Biochemist: The target is an acyl-CoA synthetase from Bacilli, with the sequence MFFIVDRRKEMIITGGENVLPSEVEAVLTTHPLVAQGVVLSFDSPKYGESVAAAVVLTEDDPDFEQKLDEHMREKLAGYKVPRMYLKVTHMPLNSTSKPDKLELQKLMNQKAQDGKAHADEI

The starting nanobody, numbered sequentially along its chain, is QVQLVETGGGLVQAGGSLRLSCATSGFTLGYLDMGWYRQAPGKERELVASITNRGSTKYADSVKGRFTISRDNAKNTISLEMNSLKPDDTAVYYCNIDPGGPRGPDNWGQGTQVTVSS

Predicted complex (target, then binder):
């Protein structure tokens, strides 16, 4: 029972609101820059969880975060919009050949701690 | 402990200007969309300006072109510059997160009173 919940898409709870990763992924993958996209949470001290996305880009674009943010905010309510984007060259996979969300979440939490997760800071 | 401290309110004549400041503590601003809200007597609290974690801004029609929201994540502050003030802008002003969802924020500061006389 808990075994199935552990491996399926997880509901993200941000600021008391429920976010389905699959809904966000469906919108994310409609953007021409996104070859693959995985939506998950990262730790937020005040909200418990915040929405984030790992993306494989179709081409390099130094403005991809702003372009994706504009796209997502146009199509989704603000609380569902990723606050952080993690660009990856290839999607890490687990033993069942699905995106390794544990590894991705670890990378996202490291990025948040390094201060590079702030969208407007370089 | 999350804290929101609004300052900068006061009494001004119509056409005047004020700059409100919001000091935040107990959380990190950099991932959050933030806003300024106001509540006039007998009315519900309304969002008048918002700024995303990436710095994009939106304004209520009643204040567009007159108010400017800004953020300084390093100082944990959000500001509202208010110009060309009208008596209808009289309210208590609050800063808070803009969660972008139906529930809205539930942890409010004391606010700062803005009174615009004609």
């Amino acid at each position: 029972m808990f075994f199935i919940v552990d491996r399926r898409k997880e509901m993200i709870i941000t600021g008391g609101e429920n976010v389905l990763p699959s809904e966000v992924e469906a919108v994310l993958t409609t953007h021409p820059l996104v070859a693959q996209g995985v939506v998950l949470s990262f730790d937020s001290p005040k909200y418990g969880e915040s929405v984030a996305a790992a993306v494989v880009l179709t081409e390099d674009d130094p403005d991809f975060e702003q372009k994706l943010d504009e796209h997502m905010r146009e199509k989704l309510a603000g609380y569902k919009v990723p606050r952080m984007y993690l660009k990856v060259t290839h999607m890490p996979l687990n033993s069942t050949s699905k995106p390794d969300k544990l590894e991705l979440q670890k990378l996202m939490n490291q990025k948040a701690q390094d201060g590079k997760a702030h969208a407007d800071e370089i | 402990q999350v804290q929101l401290v609004e300052t900068g309110g006061g009494l001004v004549q119509a056409g005047g200007s004020l700059r409100l400041s919001c000091a935040t503590s107990g959380f990190t601003l950099g991932y959050l969309d933030m806003g300024w809200y106001r509540q006039a007597p007998g009315k519900e609290r309304e969002l008048v300006a918002s700024i995303t974690n990436r710095g994009s801004t939106k304004y209520a029609d009643s204040v567009k072109g007159r108010f400017t929201i800004s953020r300084d994540n390093a100082k944990n502050t959000i500001s509202l510059e208010m110009n060309s003030l009208k008596p209808d802008d009289t309210a208590v002003y609050y800063c808070n997160i803009d969660p972008g969802g139906p529930r809205g924020p539930d942890n409010w500061g004391q606010g700062t009173q803005v009174t615009v006389s004609s």

Structural biologist: All structures here are predicted, and every verdict on binding is computed from them rather than measured.

Biochemist: The first trial is I97M, in CDR3, where Ile97 packs against the target's Tyr47. How does it change binding?

Structural biologist: Predicted binding stays about the same. The pose shifts and methionine rests on the target's Lys46 instead, apparently an even trade. The starting design remains the reference, our best so far.

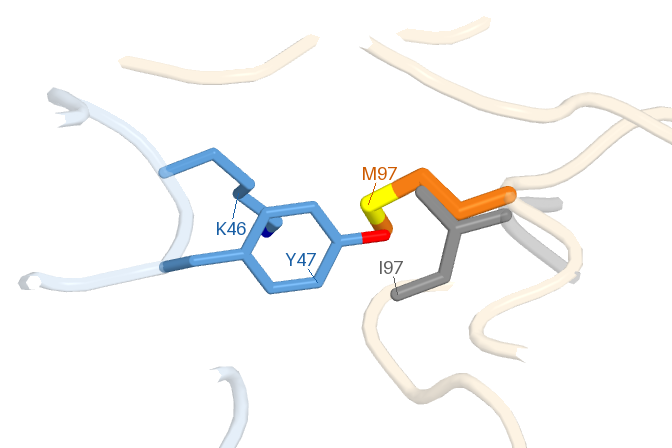
I97M beside target Lys46 and Tyr47, with the old side chain gray, the new one orange and target residues blue. Each close-up shows one of several predicted models, with close polar atoms joined by dashes; some don't hold up in repeat predictions, and the text doesn't count them.

Biochemist: In CDR2, Asn53 hydrogen-bonds to the target's Arg73 and the backbone of Arg83. Does N53Y bind more tightly or more loosely?

Structural biologist: Far more loosely, by prediction, with no reliable pose. A bulky ring probably cannot reproduce the small amide's two bonds.

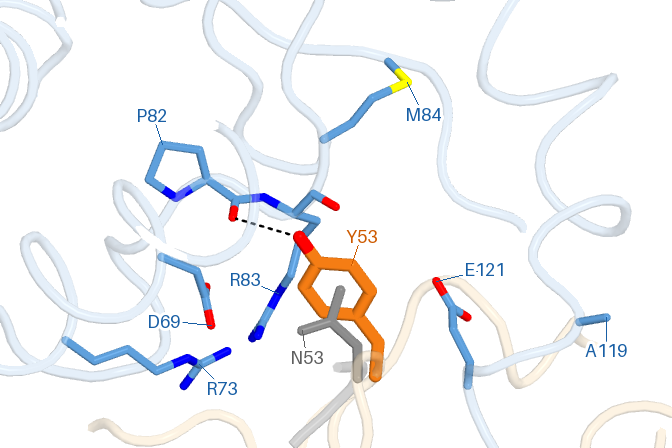
N53Y with target residues including Asp69, Arg73 and Arg83.

Biochemist: Its neighbor Thr52 leans on the target's Arg73. Does T52N weaken the binder?

Structural biologist: Yes, it is predicted to be weaker. Asparagine still touches Arg73, but the pose moves and the binder's Gly100 loses its backbone hydrogen bond to target Tyr79. Threonine's compact shape may seat the binder better.

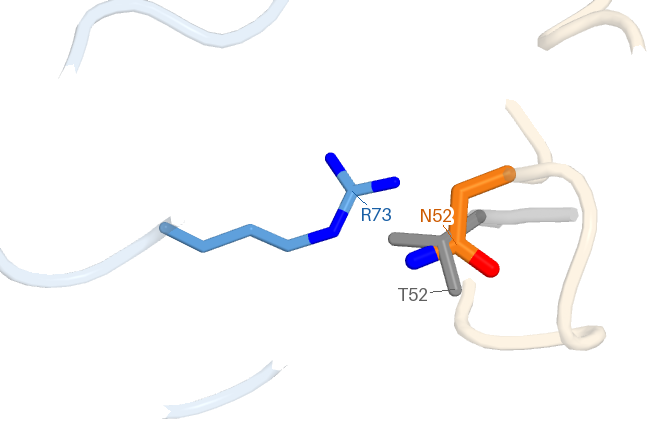
T52N beside target Arg73.

Biochemist: Gly55, also in CDR2, has no lasting target contact. What does G55L do?

Structural biologist: It erodes predicted binding and leaves the pose uncertain. Contacts don't explain this; perhaps the loop needs glycine's backbone freedom.

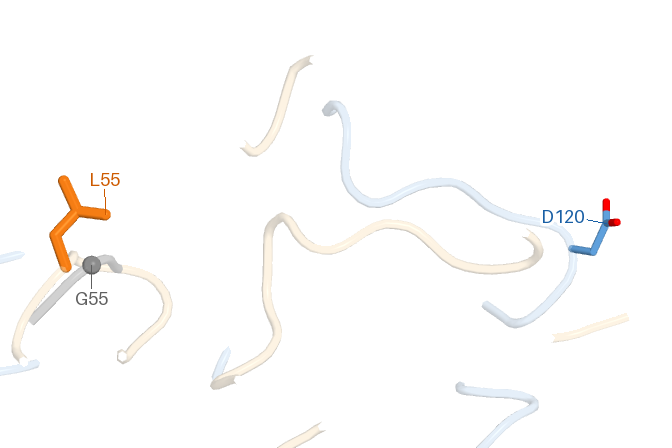
G55L with target Asp120.

Biochemist: In CDR3, Pro99 makes a backbone hydrogen bond with target Tyr79, while Gly101 grazes Glu17 and Tyr79. Is P99T with G101E tighter or looser?

Structural biologist: Much looser in the prediction, with no dependable pose. A new negative charge near the target's Glu17 could be unwelcome, but this trial cannot separate the edits.

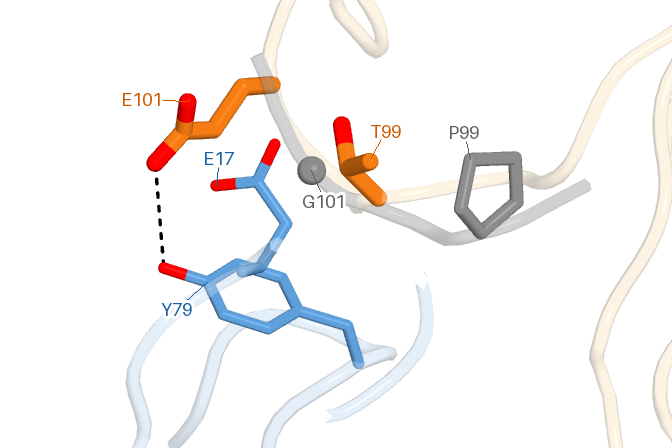
P99T and G101E with target Glu17 and Tyr79.

Biochemist: Further along that loop, Pro102 rests against the target's Glu17. Is P102S a weaker binder?

Structural biologist: Weaker, yes, as modelled, and its placement becomes unclear. Serine probably gives up both the ring's packing and its stiffening of the loop.

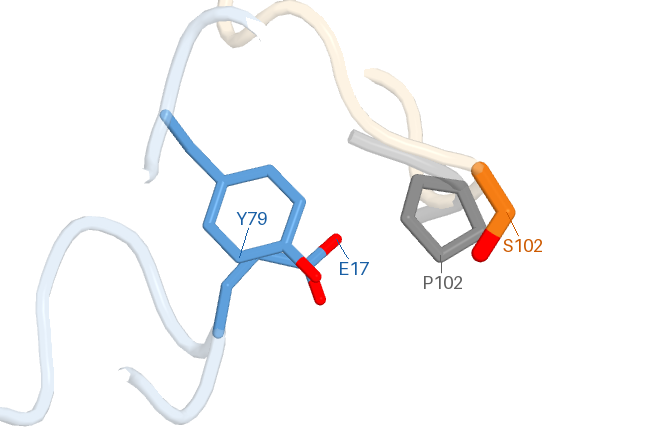
P102S with target Glu17 and Tyr79.

Biochemist: Back at Ile97, against the target's Tyr47, what is the effect of I97W?

Structural biologist: It leaves computed binding about as it is. Tryptophan touches target Gly15 and Tyr47, but the pose shifts and the binder's Gly100 loses its bond to Tyr79. This position seems to tolerate different hydrophobic side chains without rewarding size.

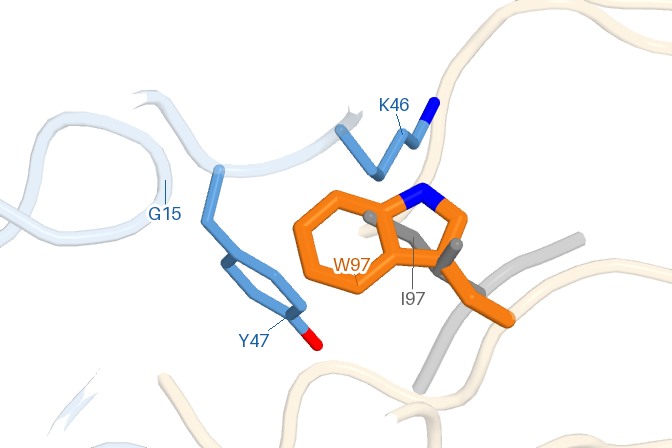
I97W with target Gly15, Lys46 and Tyr47.

Biochemist: P99L replaces the proline whose backbone bonds to target Tyr79. Tighter or looser?

Structural biologist: Neither; it is expected to bind about as well. Leucine only brushes the target's Gly15, Gly78, Tyr79 and Arg83, so neither the proline ring nor that bond looks essential here.

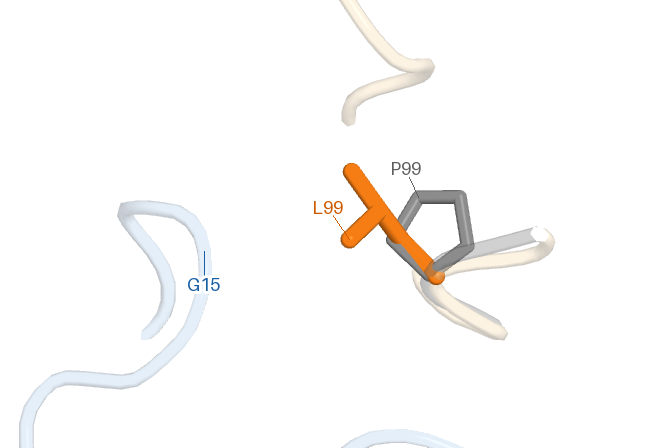
P99L beside target Gly15.

Biochemist: Does G101N weaken binding, where the glycine just skims target Glu17 and Tyr79?

Structural biologist: It does in the prediction, and no clear pose emerges. A polar side chain may be poorly suited to this spot beside an aromatic ring.

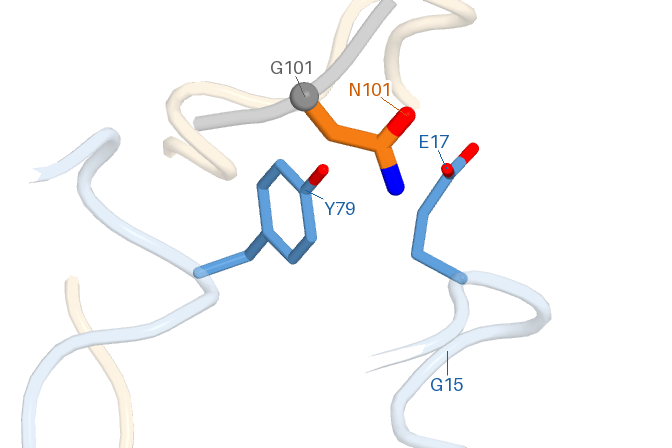
G101N with target Gly15, Glu17 and Tyr79.

Biochemist: In CDR1, Tyr31 packs against target Phe42, Met84 and Ala112, and Asp33 forms salt bridges with Arg73 and Arg83. How do Y31F and D33T together affect binding?

Structural biologist: They erode predicted binding severely, leaving no trustworthy pose. I suspect the loss of the charge that pairs with both arginines, though the missing tyrosine hydroxyl could also matter.

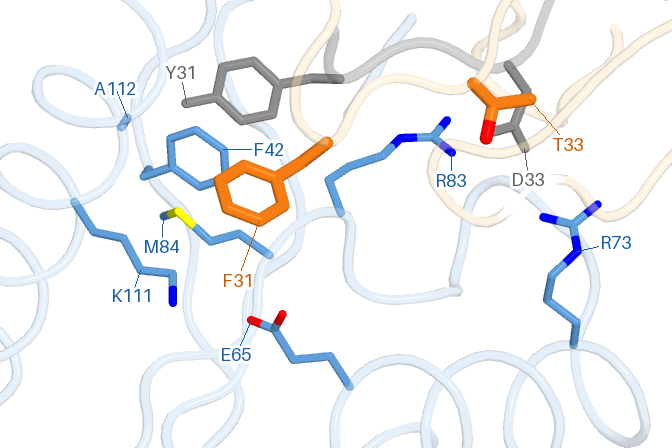
Y31F and D33T with target residues including Phe42, Arg73, Arg83 and Met84.

Biochemist: Gly30, in CDR1, makes no consistent target contact. Does G30R tighten or loosen binding?

Structural biologist: It is predicted to bind more tightly than the reference. Arginine hydrogen-bonds to the backbone of target Gly115 and packs against Asp120, forming a salt bridge. Its length and charge likely let it engage a region that glycine cannot reach. This design becomes the reference.

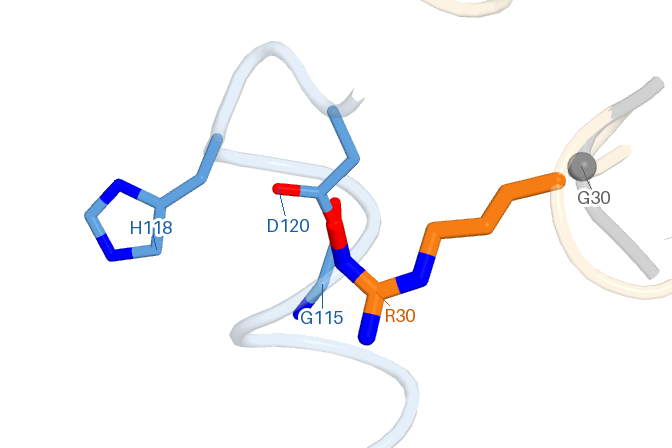
G30R with target Gly115, His118 and Asp120.

Biochemist: In CDR2, Arg54 lies against target Glu65 and Asp69, with a salt bridge to Glu65. Is R54N weaker?

Structural biologist: Yes, far weaker by prediction, with no settled pose. Short, neutral asparagine presumably lacks the reach and charge for this acidic stretch of helix.

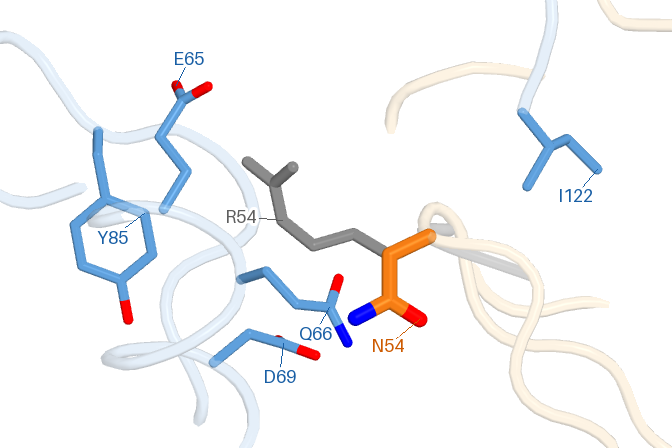
R54N, laid onto the earlier design's pose, with target residues including Glu65, Gln66 and Asp69.

Biochemist: What does P99T do alone, given Pro99's backbone bond to target Tyr79?

Structural biologist: Modelled binding is essentially unchanged, so proline stays. Threonine keeps the bond, which needs no particular side chain. That points to G101E as the trouble in the earlier pair, although the reference now carries Arg30.

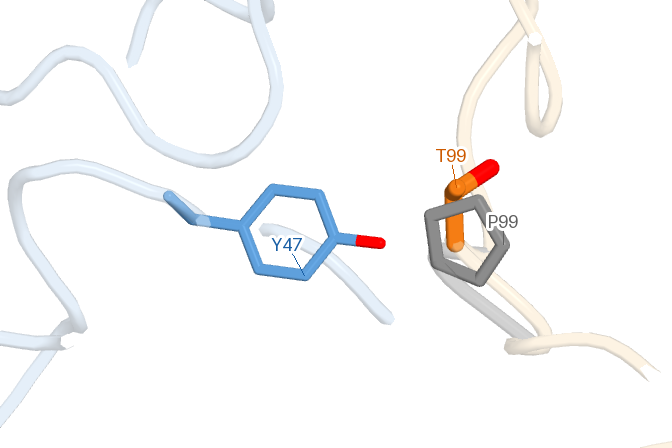
P99T with target Tyr47.

Biochemist: Leu32 in CDR1 packs against target Tyr47, and Gly101 lightly touches Glu17 and Tyr79. Is L32F with G101I tighter or looser?

Structural biologist: Tighter, according to the prediction, and both edits join the reference. In a shifted pose, the binder's Ile101 and Pro99 pack against Tyr79, while Phe32 only grazes target Thr14, Gly15 and Ser50. The binder gives up Val2's contact with Lys46, Asn53's bond to Arg83 and Arg54's salt bridge to Glu65. Hydrophobic packing on Tyr79 may outweigh those losses, but neither edit can be credited alone.

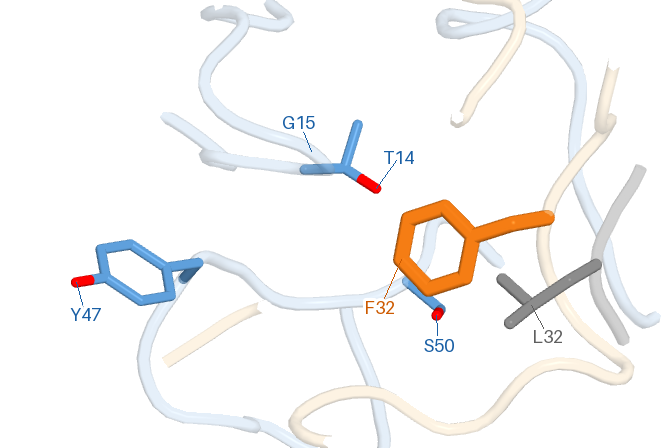
L32F with target Thr14, Gly15, Tyr47 and Ser50.

Biochemist: Thr28, in CDR1, has no regular contact with the target. Does T28P weaken the binder?

Structural biologist: Yes, greatly, as modelled. Proline touches target Ala112 and the pose moves. The binder's Val2 regains Lys46, Asn53 regains Arg83, and Tyr31 swaps Phe42 for Met84, but Pro99 loses both its bond and its packing with Tyr79. Proline may constrain CDR1 in a way that unseats contacts elsewhere.

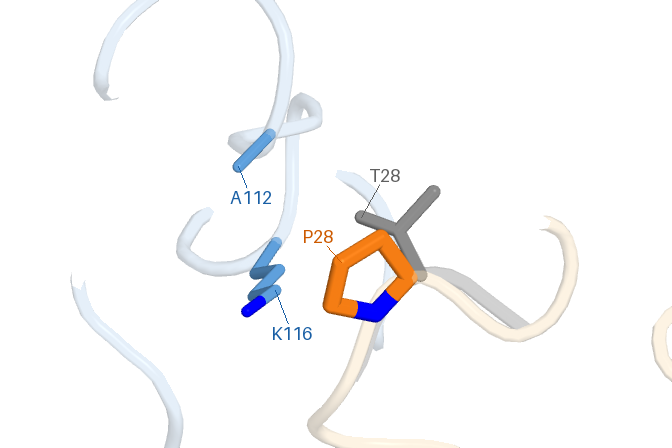
T28P with target Ala112 and Lys116, the old binder laid onto the new pose.

Biochemist: Thr52 touches target Arg73, while Arg54 lies against Glu65 and Asp69, now salt-bridging Asp69. What do T52D and R54N do together?

Structural biologist: They sharply erode predicted binding, and no convincing pose remains. R54N was very damaging alone, so it could account for this. An acid beside the target's Arg73 does not rescue it, and its own effect is unknown.

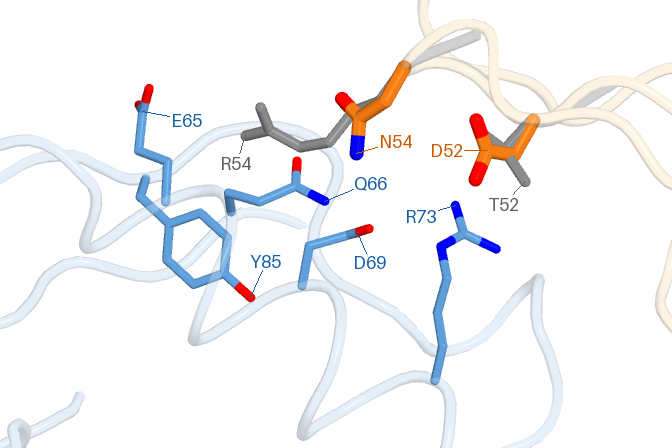
T52D and R54N, laid onto the earlier design's pose, with target residues including Glu65, Asp69 and Arg73.

Biochemist: Phe27 in CDR1 has no stable target contact, and Ile101 packs against target Tyr79. Does F27L with I101L bind more tightly or more loosely?

Structural biologist: More loosely, the prediction says. Leu27 makes no lasting contact either, and Leu101 still meets Tyr79. As the pose shifts, the binder's Tyr31 gains Ala112, Phe32 gains Tyr47 and Asn53 bonds to Arg83, yet Pro99 again loses both contacts with Tyr79. Altered branching at 101 or weaker support for CDR1 could be responsible.

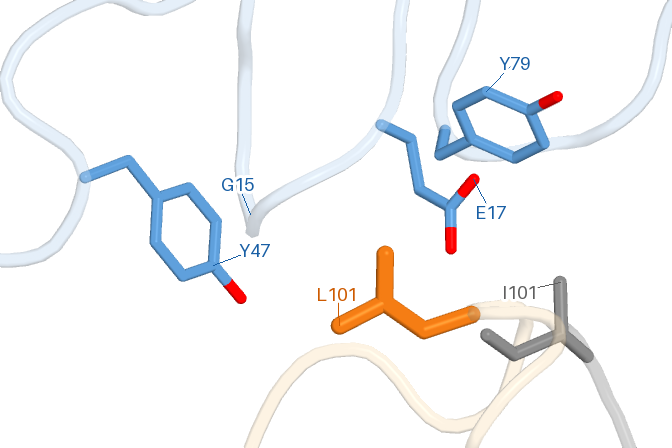
I101L with target Gly15, Glu17, Tyr47 and Tyr79, the old binder laid onto the new pose.

Biochemist: Tyr31 now packs against target Phe42 and Arg83. Does Y31W make a weaker binder?

Structural biologist: Not weaker; stronger, in fact, by prediction. Tryptophan keeps both contacts and adds target Met84 and Ala112, so its larger ring probably fills this mostly hydrophobic patch better. The binder also recovers Asn53's bond to the Arg83 backbone and Arg54's salt bridge to Glu65. The edit is kept.

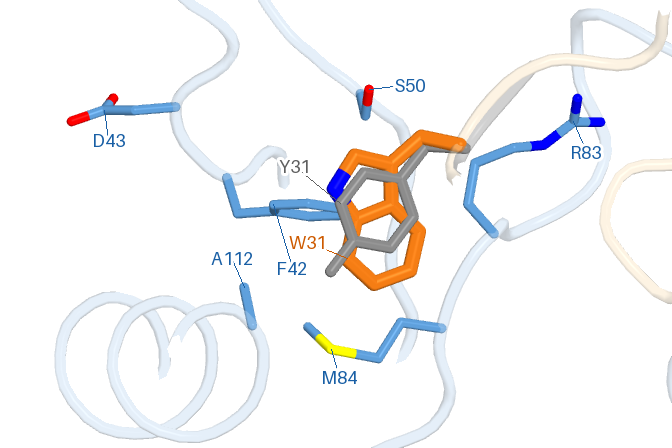
Y31W with target residues including Phe42, Arg83, Met84 and Ala112.

Biochemist: Which design is best overall?

Structural biologist: The one carrying G30R, Y31W, L32F and G101I, which has a confidently modelled interface and is predicted to bind far better than the start. Its sequence is QVQLVETGGGLVQAGGSLRLSCATSGFTLRWFDMGWYRQAPGKERELVASITNRGSTKYADSVKGRFTISRDNAKNTISLEMNSLKPDDTAVYYCNIDPGIPRGPDNWGQGTQVTVSS

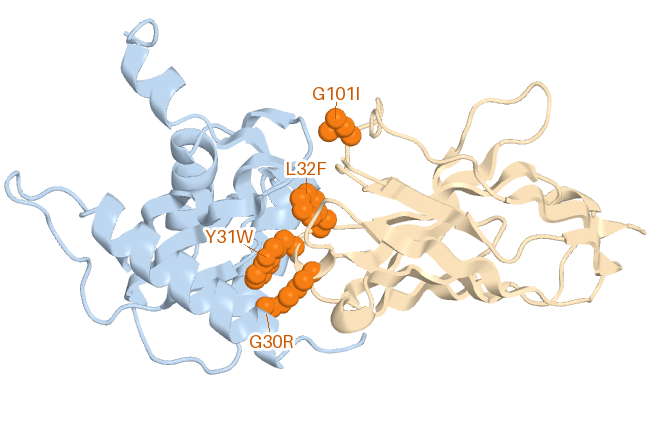
The final complex, with the target pale blue, the binder pale orange and side chains that differ from the start as orange spheres.

Biochemist: So what does this target want from a binder?

Structural biologist: The predictions favor a polar core with hydrophobic packing around it. The binder's Asp33 pairs with target Arg73 and Arg83, supported by compact Thr52 and the hydrogen-bonding amide of Asn53. Long, positive side chains suit position 54, facing Glu65 and Asp69, and position 30, which bonds to the Gly115 backbone, although its Asp120 salt bridge is absent from the final model. The binder's Arg103 pairs with Glu17.

For packing, they favor a large aromatic at 31, against target Phe42, Arg83, Met84 and Ala112. They also favor holding CDR3 against Tyr79, through the backbone at 99 and probably isoleucine at 101, an edit seen only alongside L32F. Positions 97 and 99 tolerate other side chains.

They disfavor removing Arg54's charge, bulk at 53 or 55, asparagine at 52, serine at 102, proline at 28, polar or acidic residues at 101 and, probably, losing Asp33. Even positions that make no steady contact can cost predicted binding, most likely by reshaping the loops that do.